Interviewer: The target is a flavodoxin domain-containing protein from Methanomicrobium: MTKKVLVAYATRYGSTKDIADKIAQILTEDGYDADSKNILDITQTDEYGAVIAGSAIQMGKWLPEAKDFMQTFKSHLNRVPLFVFSCGITLNKPDENVIRKAYFSTDEIKQYVSPKETGLFAGKLDTSLLSDSDKDLVVLAKPECGDFRDYDEVKKWVLKIESEYLR

The starting design is an 82-residue minibinder: GEERKRNLKLYKRIFKFLKEKMKLDDSELIDFAMFMIDVFSNQGVKRTKKTIEKALFKFLGDNPETRKEYEEFVKEEEKKDQ

In silico complex, binder last:
Amino acid sequence: MTKKVLVAYATRYGSTKDIADKIAQILTEDGYDADSKNILDITQTDEYGAVIAGSAIQMGKWLPEAKDFMQTFKSHLNRVPLFVFSCGITLNKPDENVIRKAYFSTDEIKQYVSPKETGLFAGKLDTSLLSDSDKDLVVLAKPECGDFRDYDEVKKWVLKIESEYLR
Amino acid sequence: GEERKRNLKLYKRIFKFLKEKMKLDDSELIDFAMFMIDVFSNQGVKRTKKTIEKALFKFLGDNPETRKEYEEFVKEEEKKDQ
């Protein structure tokens, strides 16, 4: 029997959505019934036998709507396998301190739910859509621009989840 | 235009302060930049000297000692420009 899997995401610039869509694609190719949904569009979770929830990181924390989702649906999220991931441009070239801070990005949600696995994924910074004033901030901060998303890493993470929790 | 140039000059001063006095590392400077972008572009706050500095102090935790340290830094930087 194939579990129905929700891949819920909160995003500001699209990178987290793209990773969530890739996760759902991998699950679907492997025979699972997977939905990728923006957290803001989710009104109930009862039909899902497993949940993967991801958020962009802002100021070292998950986005407010992602935290609200976890609190709102905590009863069901505690009854099914739950997996979480964080995505951020600070993960494009991470050092040990950056990785440690990113793992703490889920601390607030752990008061409501108990994820089985935590993933950290690099993002994409595309400055072409930013205003000139926003570009000035990017230039001064000198982030690693470009697409650093490693979809092989995402696939390894999903395959681990499937083998350890979904079979 | 002129407003962007004035704001850029303020940003350069703020980043220098963050690096030199507050000792922020590269990832913390990136977090600051993304925080500012969220405030002014995603939340739609009008970009002025007052709102830029208000956002700076909100990012740093609204500490009176930090405000004083920034004000002293600004005075020192203004003396160098004379």

Where do they meet?

Designer: The binder's first two helices lie against a nonpolar target patch around Leu137, Leu140 and Ala141, with Asp134 and Asp136 alongside. The second helix also reaches target Ile89 and the loops bearing Tyr13, Gln58 and Met59. All structures and binding outcomes here come from assessing computer-generated interfaces, not from measurement.

Interviewer: Each round is compared with the parent sequence, the best so far. Binder Lys58, in helix 3, has no steady target contact. Would K58E raise or lower predicted binding?

Designer: Neither, most likely. Glutamate makes no steady contact either, which probably explains why reversing the charge matters little. The parent stays.

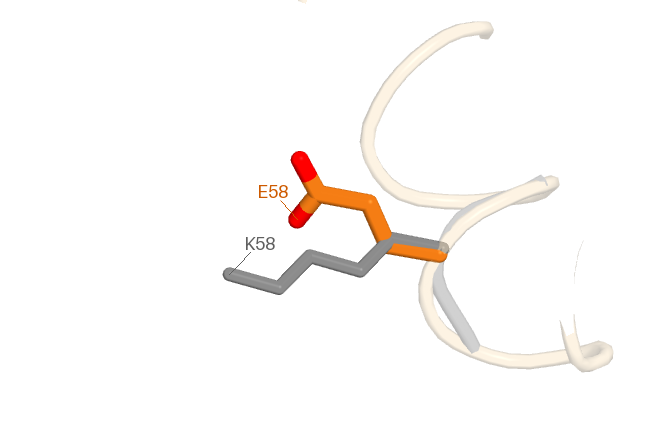
K58E, with the old binder laid onto the new pose and no target residue close enough to draw; close-ups show old side chains gray, new ones orange and target residues blue. Here and below, any dashes link polar atoms that lie close in one sampled model; the description keeps to bonds found in a majority of the models.

Interviewer: In helix 1, binder Phe15 contacts target Leu137, Leu140 and Ala141. In helix 2, Phe35 meets target Met59, and Ile37 meets Asp134 and Leu137. Does predicted binding get worse or better with F15Y, F35Y and I37V together?

Designer: Better, by prediction, and all three carry forward. Tyr15 hydrogen-bonds to the backbone of target Leu137 while still touching Leu140 and Ala141. Tyr35 keeps Met59, and Val37 trades Leu137 for target Tyr13. Adding a hydrogen bond while preserving ring packing may help, but no substitution can be credited alone.

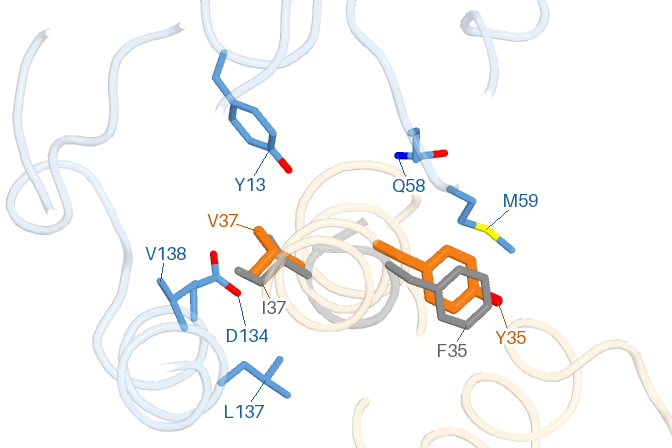
I37V and F35Y, with target Tyr13, Gln58, Met59, Asp134, Leu137 and Val138.

Interviewer: Binder Val74, in helix 4, has no lasting contact with the target. Is V74M expected to strengthen binding?

Designer: No, predicted binding stays about the same. The longer methionine finds no steady partner either, and the parent stands.

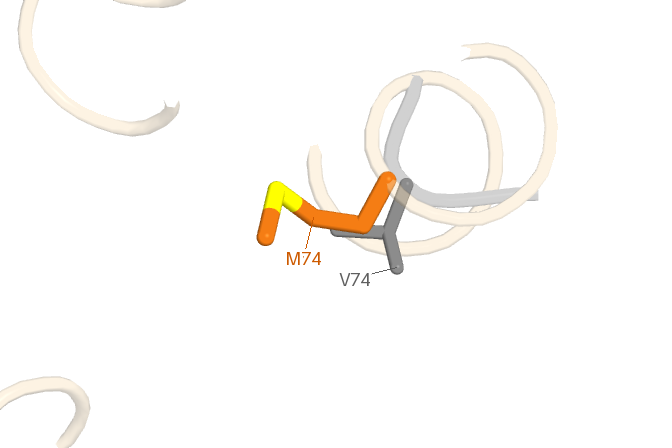
V74M, with no target residue near enough to draw.

Interviewer: Binder Lys19, in helix 1, sits near the like charge of target Lys142. Should I worry that K19E might wreck binding?

Designer: No, the model suggests it leaves binding alone. Glutamate removes the like-charge pairing but forms no steady salt bridge, so the repulsion was probably minor. Lys19 stays.

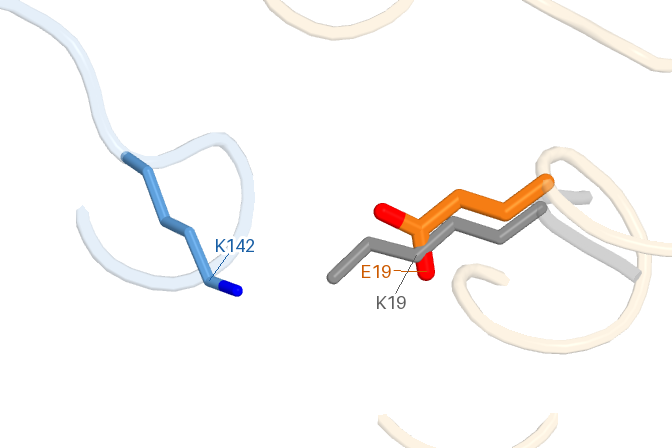
K19E, with target Lys142.

Interviewer: Binder Met36, in helix 2, rests against target Leu137. Assess whether M36L damages modelled binding.

Designer: It doesn't; predicted binding improves, and Leu36 joins the parent. It touches the same Leu137, so the contacts don't explain the gain. Perhaps the less flexible leucine gives up less freedom on binding.

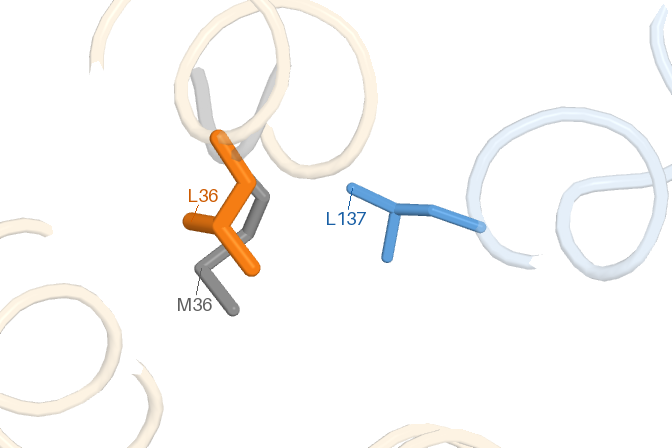
M36L, with target Leu137.

Interviewer: Nearby, binder Met34 lies against target Tyr13 and Ile89, and its backbone hydrogen-bonds to Tyr13. Is M34L worth pursuing?

Designer: No, it is predicted to bind worse, so Met34 stays. Leucine keeps the hydrogen bond and Ile89 but loses the Tyr13 packing. Binder Asp38 also loses its backbone bond to Tyr13, and Asp31 lets go of target Met59 and Gly60. A shorter, branched side chain may fit this spot poorly.

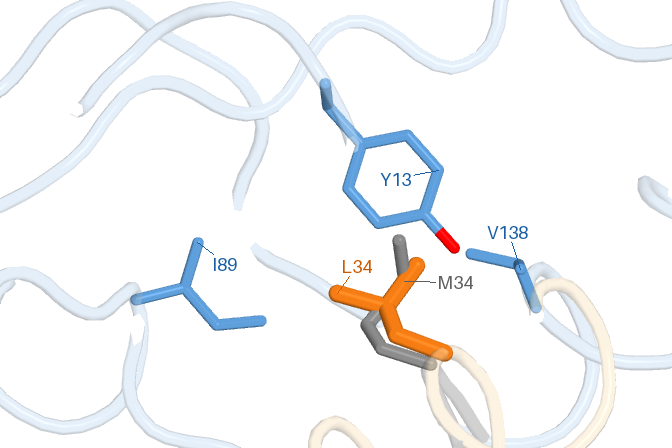
M34L, with target Tyr13, Ile89 and Val138.

Interviewer: Binder Phe59, in helix 3, touches the target's Met59. Would F59V be expected to raise or lower binding?

Designer: Raise it, most likely, and it carries forward. Valine keeps that contact, while binder Phe32 gains target Met59, and Leu29 and Ile30 gain Ala141. Salt bridges from binder Arg4 to target Asp132 and binder Asp25 to target Lys101 disappear. The smaller side chain may let helix 2 settle more snugly.

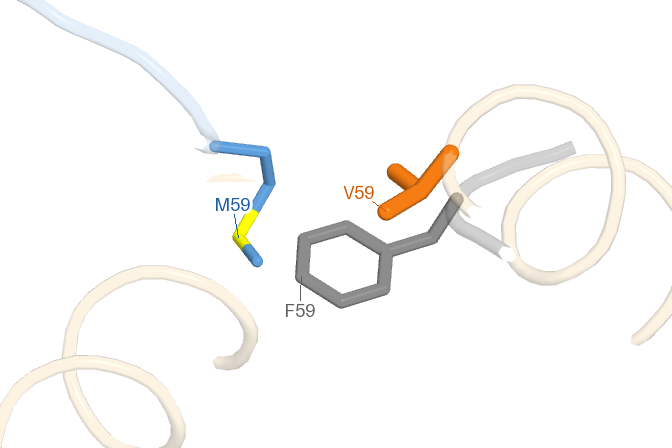
F59V, with target Met59.

Interviewer: Binder Ser41, in helix 2, hydrogen-bonds to target Asp134. Is computed binding worse or better with S41Y?

Designer: Much worse, by prediction, so serine stays. Tyrosine only grazes Asp134, and a new contact between binder Phe40 and target Leu137 doesn't compensate. Its hydroxyl probably sits too far out to replace serine's.

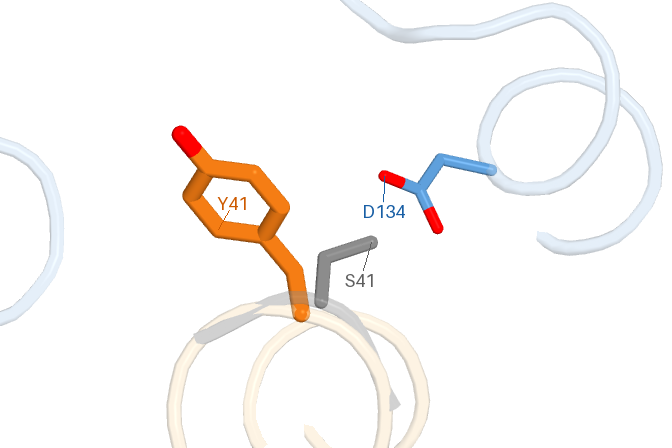
S41Y, with target Asp134.

Interviewer: Binder Leu8, in helix 1, leans on target Asp136. Is L8E predicted to strengthen binding?

Designer: No, modelled binding gets weaker, and Leu8 remains. Glutamate merely brushes target Leu140, and both it and binder Tyr11 lose Asp136. Placing one carboxylate beside another is the likely trouble.

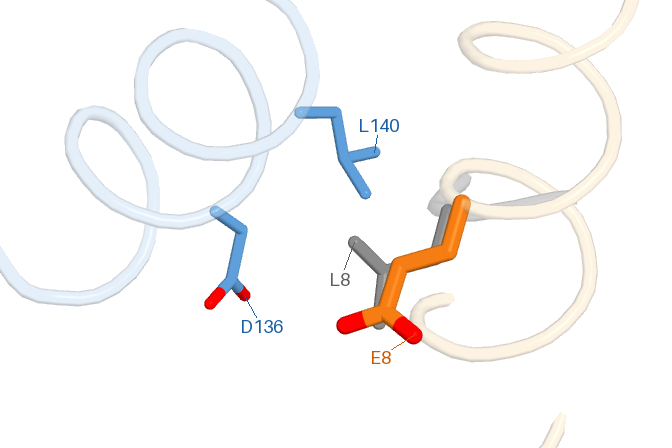
L8E, with target Asp136 and Leu140.

Interviewer: In the current parent, binder Met34 contacts target Leu125 and Val138 as well as Tyr13 and Ile89. Should I fear M34F wrecking binding?

Designer: No, predicted binding hardly moves, and the parent stays. Phenylalanine keeps those partners and the backbone hydrogen bond, though binder Asp31 loses target Thr90. Unlike leucine, the ring preserves the Tyr13 packing, suggesting that reach and shape matter alongside hydrophobicity.

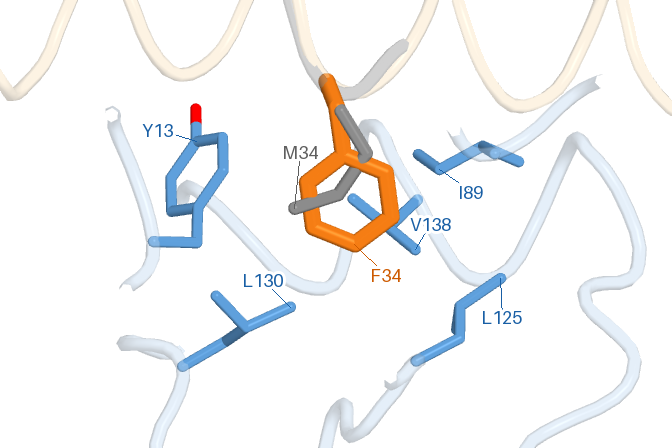
M34F, with target Tyr13, Ile89, Leu125, Leu130 and Val138.

Interviewer: Its neighbor, binder Ala33, sits against target Val138. Assess whether A33F damages modelled binding.

Designer: It does; predicted binding suffers badly, so alanine stays. The ring touches Val138 and Leu137, but binder Tyr15 loses its hydrogen bond, Leu29 loses target Ala141, and Tyr35 loses Met59. The bulk probably wedges the surfaces apart.

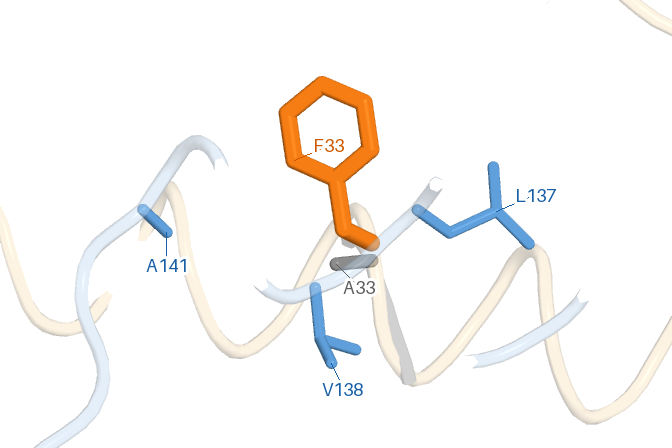
A33F, with target Leu137, Val138 and Ala141.

Interviewer: Binder Leu8 contacts target Asp136, Ser41 bonds to Asp134, and Asn42, in helix 2, skims target Arg12 and Tyr13. Is combining L8W, S41K and N42Y worthwhile?

Designer: No, the combination is predicted to bind far worse and is dropped. Trp8 adds target Val139 and Leu140, and Tyr42 settles against Arg12 and Tyr13. But Lys41 scarcely reaches Asp134, binder Val37 loses Tyr13, and Asp38 loses its hydrogen bonds to Tyr13 and Gln58. Extra packing may not repay those losses, though the blame can't be divided.

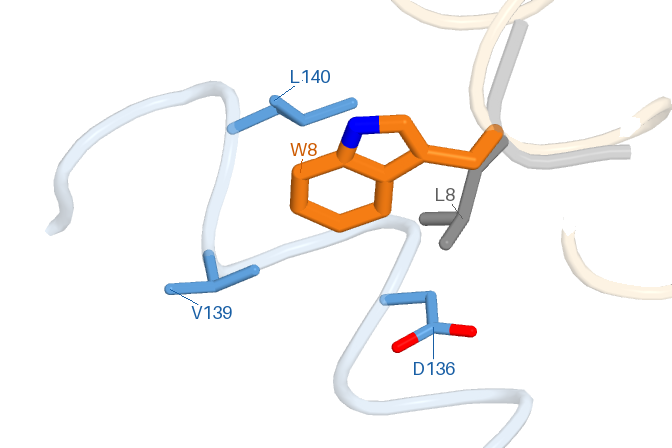
L8W, with target Asp136, Val139 and Leu140.

Interviewer: Along helix 2, binder Ile30 contacts target Ile89, Ala141 and Pro143, Met34 has its nonpolar partners, and Tyr35 covers target Gln58 and Met59. Would I30L, M34Q and Y35D be expected to raise or lower binding?

Designer: They are predicted to lower it sharply, so the parent holds. Leu30 adds target Leu125, but Gln34 loses Leu125 and Val138. Asp35 hydrogen-bonds to Gln58 yet gives up Met59, as does binder Asp31. Polar groups on nonpolar surfaces are a plausible cause, though the substitutions aren't separated.

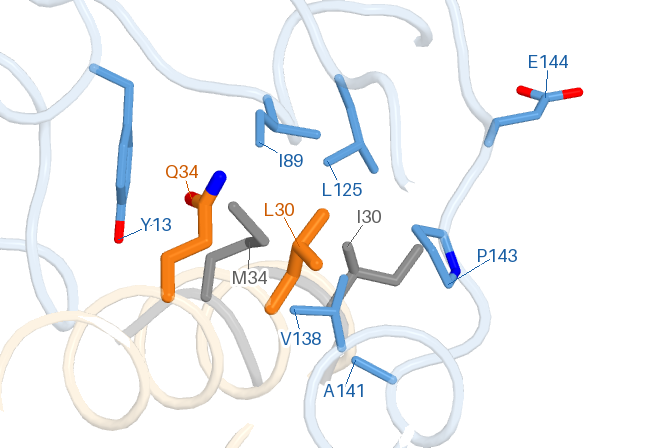
I30L and M34Q, with target Tyr13, Ile89, Leu125, Val138, Ala141, Pro143 and Glu144.

Interviewer: Binder Arg4, in helix 1, forms a salt bridge with target Asp136. Asp31, in helix 2, touches target Thr90 and Met59, hydrogen-bonding to the latter's backbone. Is predicted binding worse or better with R4T and D31H, plus M34S at that well-packed methionine?

Designer: Far worse, by prediction, and none is kept. The model can't place this binder reliably, so its contacts are unknown. Disturbing a salt bridge, a hydrogen bond and nonpolar packing together may simply be too much.

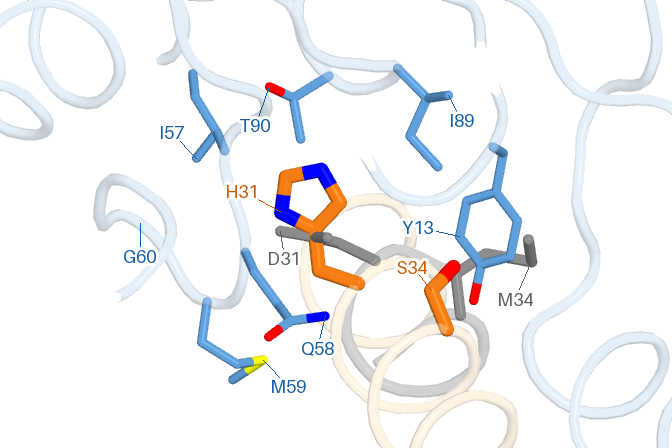
D31H and M34S, with target Tyr13, Ile57, Gln58, Met59, Gly60, Ile89 and Thr90.

Interviewer: Binder Glu28, in helix 2, pairs with target Lys101, and Ile30 touches Ile89, Ala141 and Pro143. Binder Arg47, in a loop, pairs with target Asp134 and bonds to Ser133's backbone. Are E28K, I30R and R47I expected to strengthen binding?

Designer: No, predicted binding gets much weaker, and the parent stays. Arg30 gains a salt bridge to target Glu144 and a bond to Lys142's backbone, but loses Ile89. Lys28 only brushes target Met59, and Ile47 hardly meets Ser133. The lost charge pairs probably outweigh the new one, though each share is unknown.

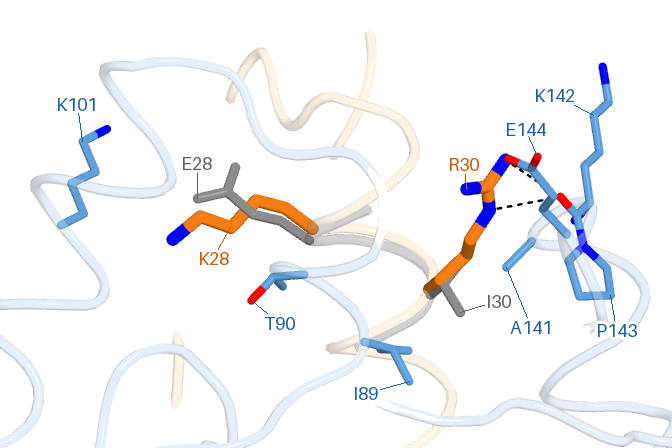
I30R and E28K, with target Ile89, Thr90, Lys101, Ala141, Lys142, Pro143 and Glu144.

Interviewer: Binder Tyr11, in helix 1, spans target Asp136, Leu137 and Leu140, while Asp31 bonds to target Met59 and Tyr35 covers Gln58 and Met59. Should I worry about Y11H, D31Y and Y35T?

Designer: Yes, binding is predicted to worsen greatly, so they are dropped. His11 retains only Leu137, Thr35 only Met59, and Tyr31 keeps the packing without the hydrogen bond. Binder Met34 also loses its bond to target Tyr13. Thinner coverage and fewer hydrogen bonds probably act together.

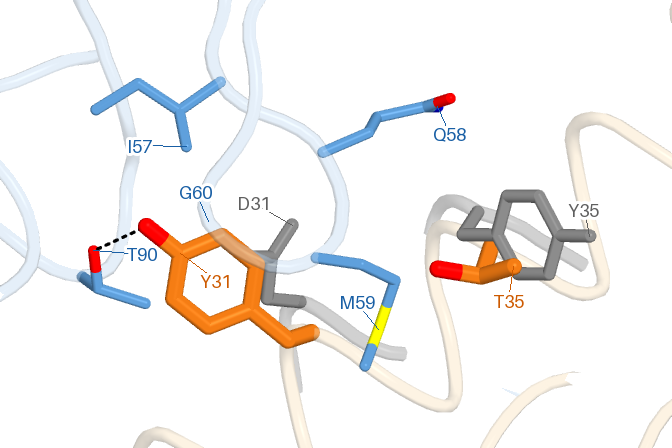
D31Y and Y35T, with target Ile57, Gln58, Met59, Gly60 and Thr90.

Interviewer: Which design comes out best?

Designer: The one carrying F15Y, F35Y, M36L, I37V and F59V. It is predicted to bind far better than the start, with a confidently modelled interface: GEERKRNLKLYKRIYKFLKEKMKLDDSELIDFAMYLVDVFSNQGVKRTKKTIEKALFKVLGDNPETRKEYEEFVKEEEKKDQ

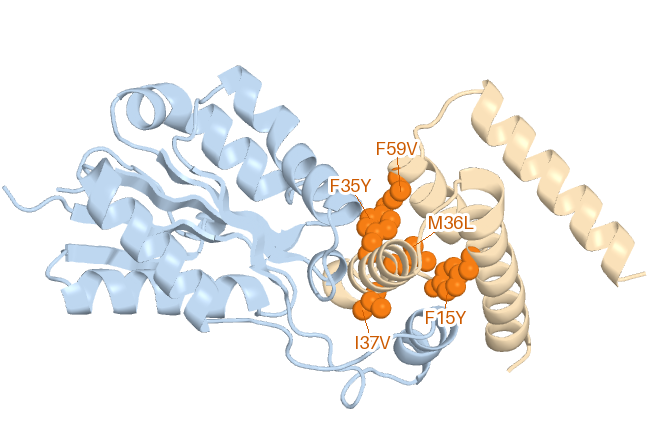
The final complex, with the target pale blue, the binder pale orange and side chains differing from the start as orange spheres.

Interviewer: What does this target want from a binder?

Designer: The predictions favor close nonpolar packing edged by polar bonds, carried mainly by helix 2. On the binder, that means methionine or phenylalanine at 34, little bulk at 33, leucine at 8 and 36, valine at 59, and small Ser41 for target Asp134. Changes made only in groups also suggest tyrosines at 11, 15 and 35, nonpolar residues at 30 and 37, Asp31 for the target's Met59 backbone, and Arg4, Glu28 and Arg47 facing opposite charges. Asp38 ties into target Arg12, Tyr13 and Gln58 in the model, but is never varied.

The predictions disfavor large side chains at binder positions 33 and 41, an acid at 8, leucine at 34, and probably polar residues there too. The substitutions at 19, 58 and 74 make little computed difference.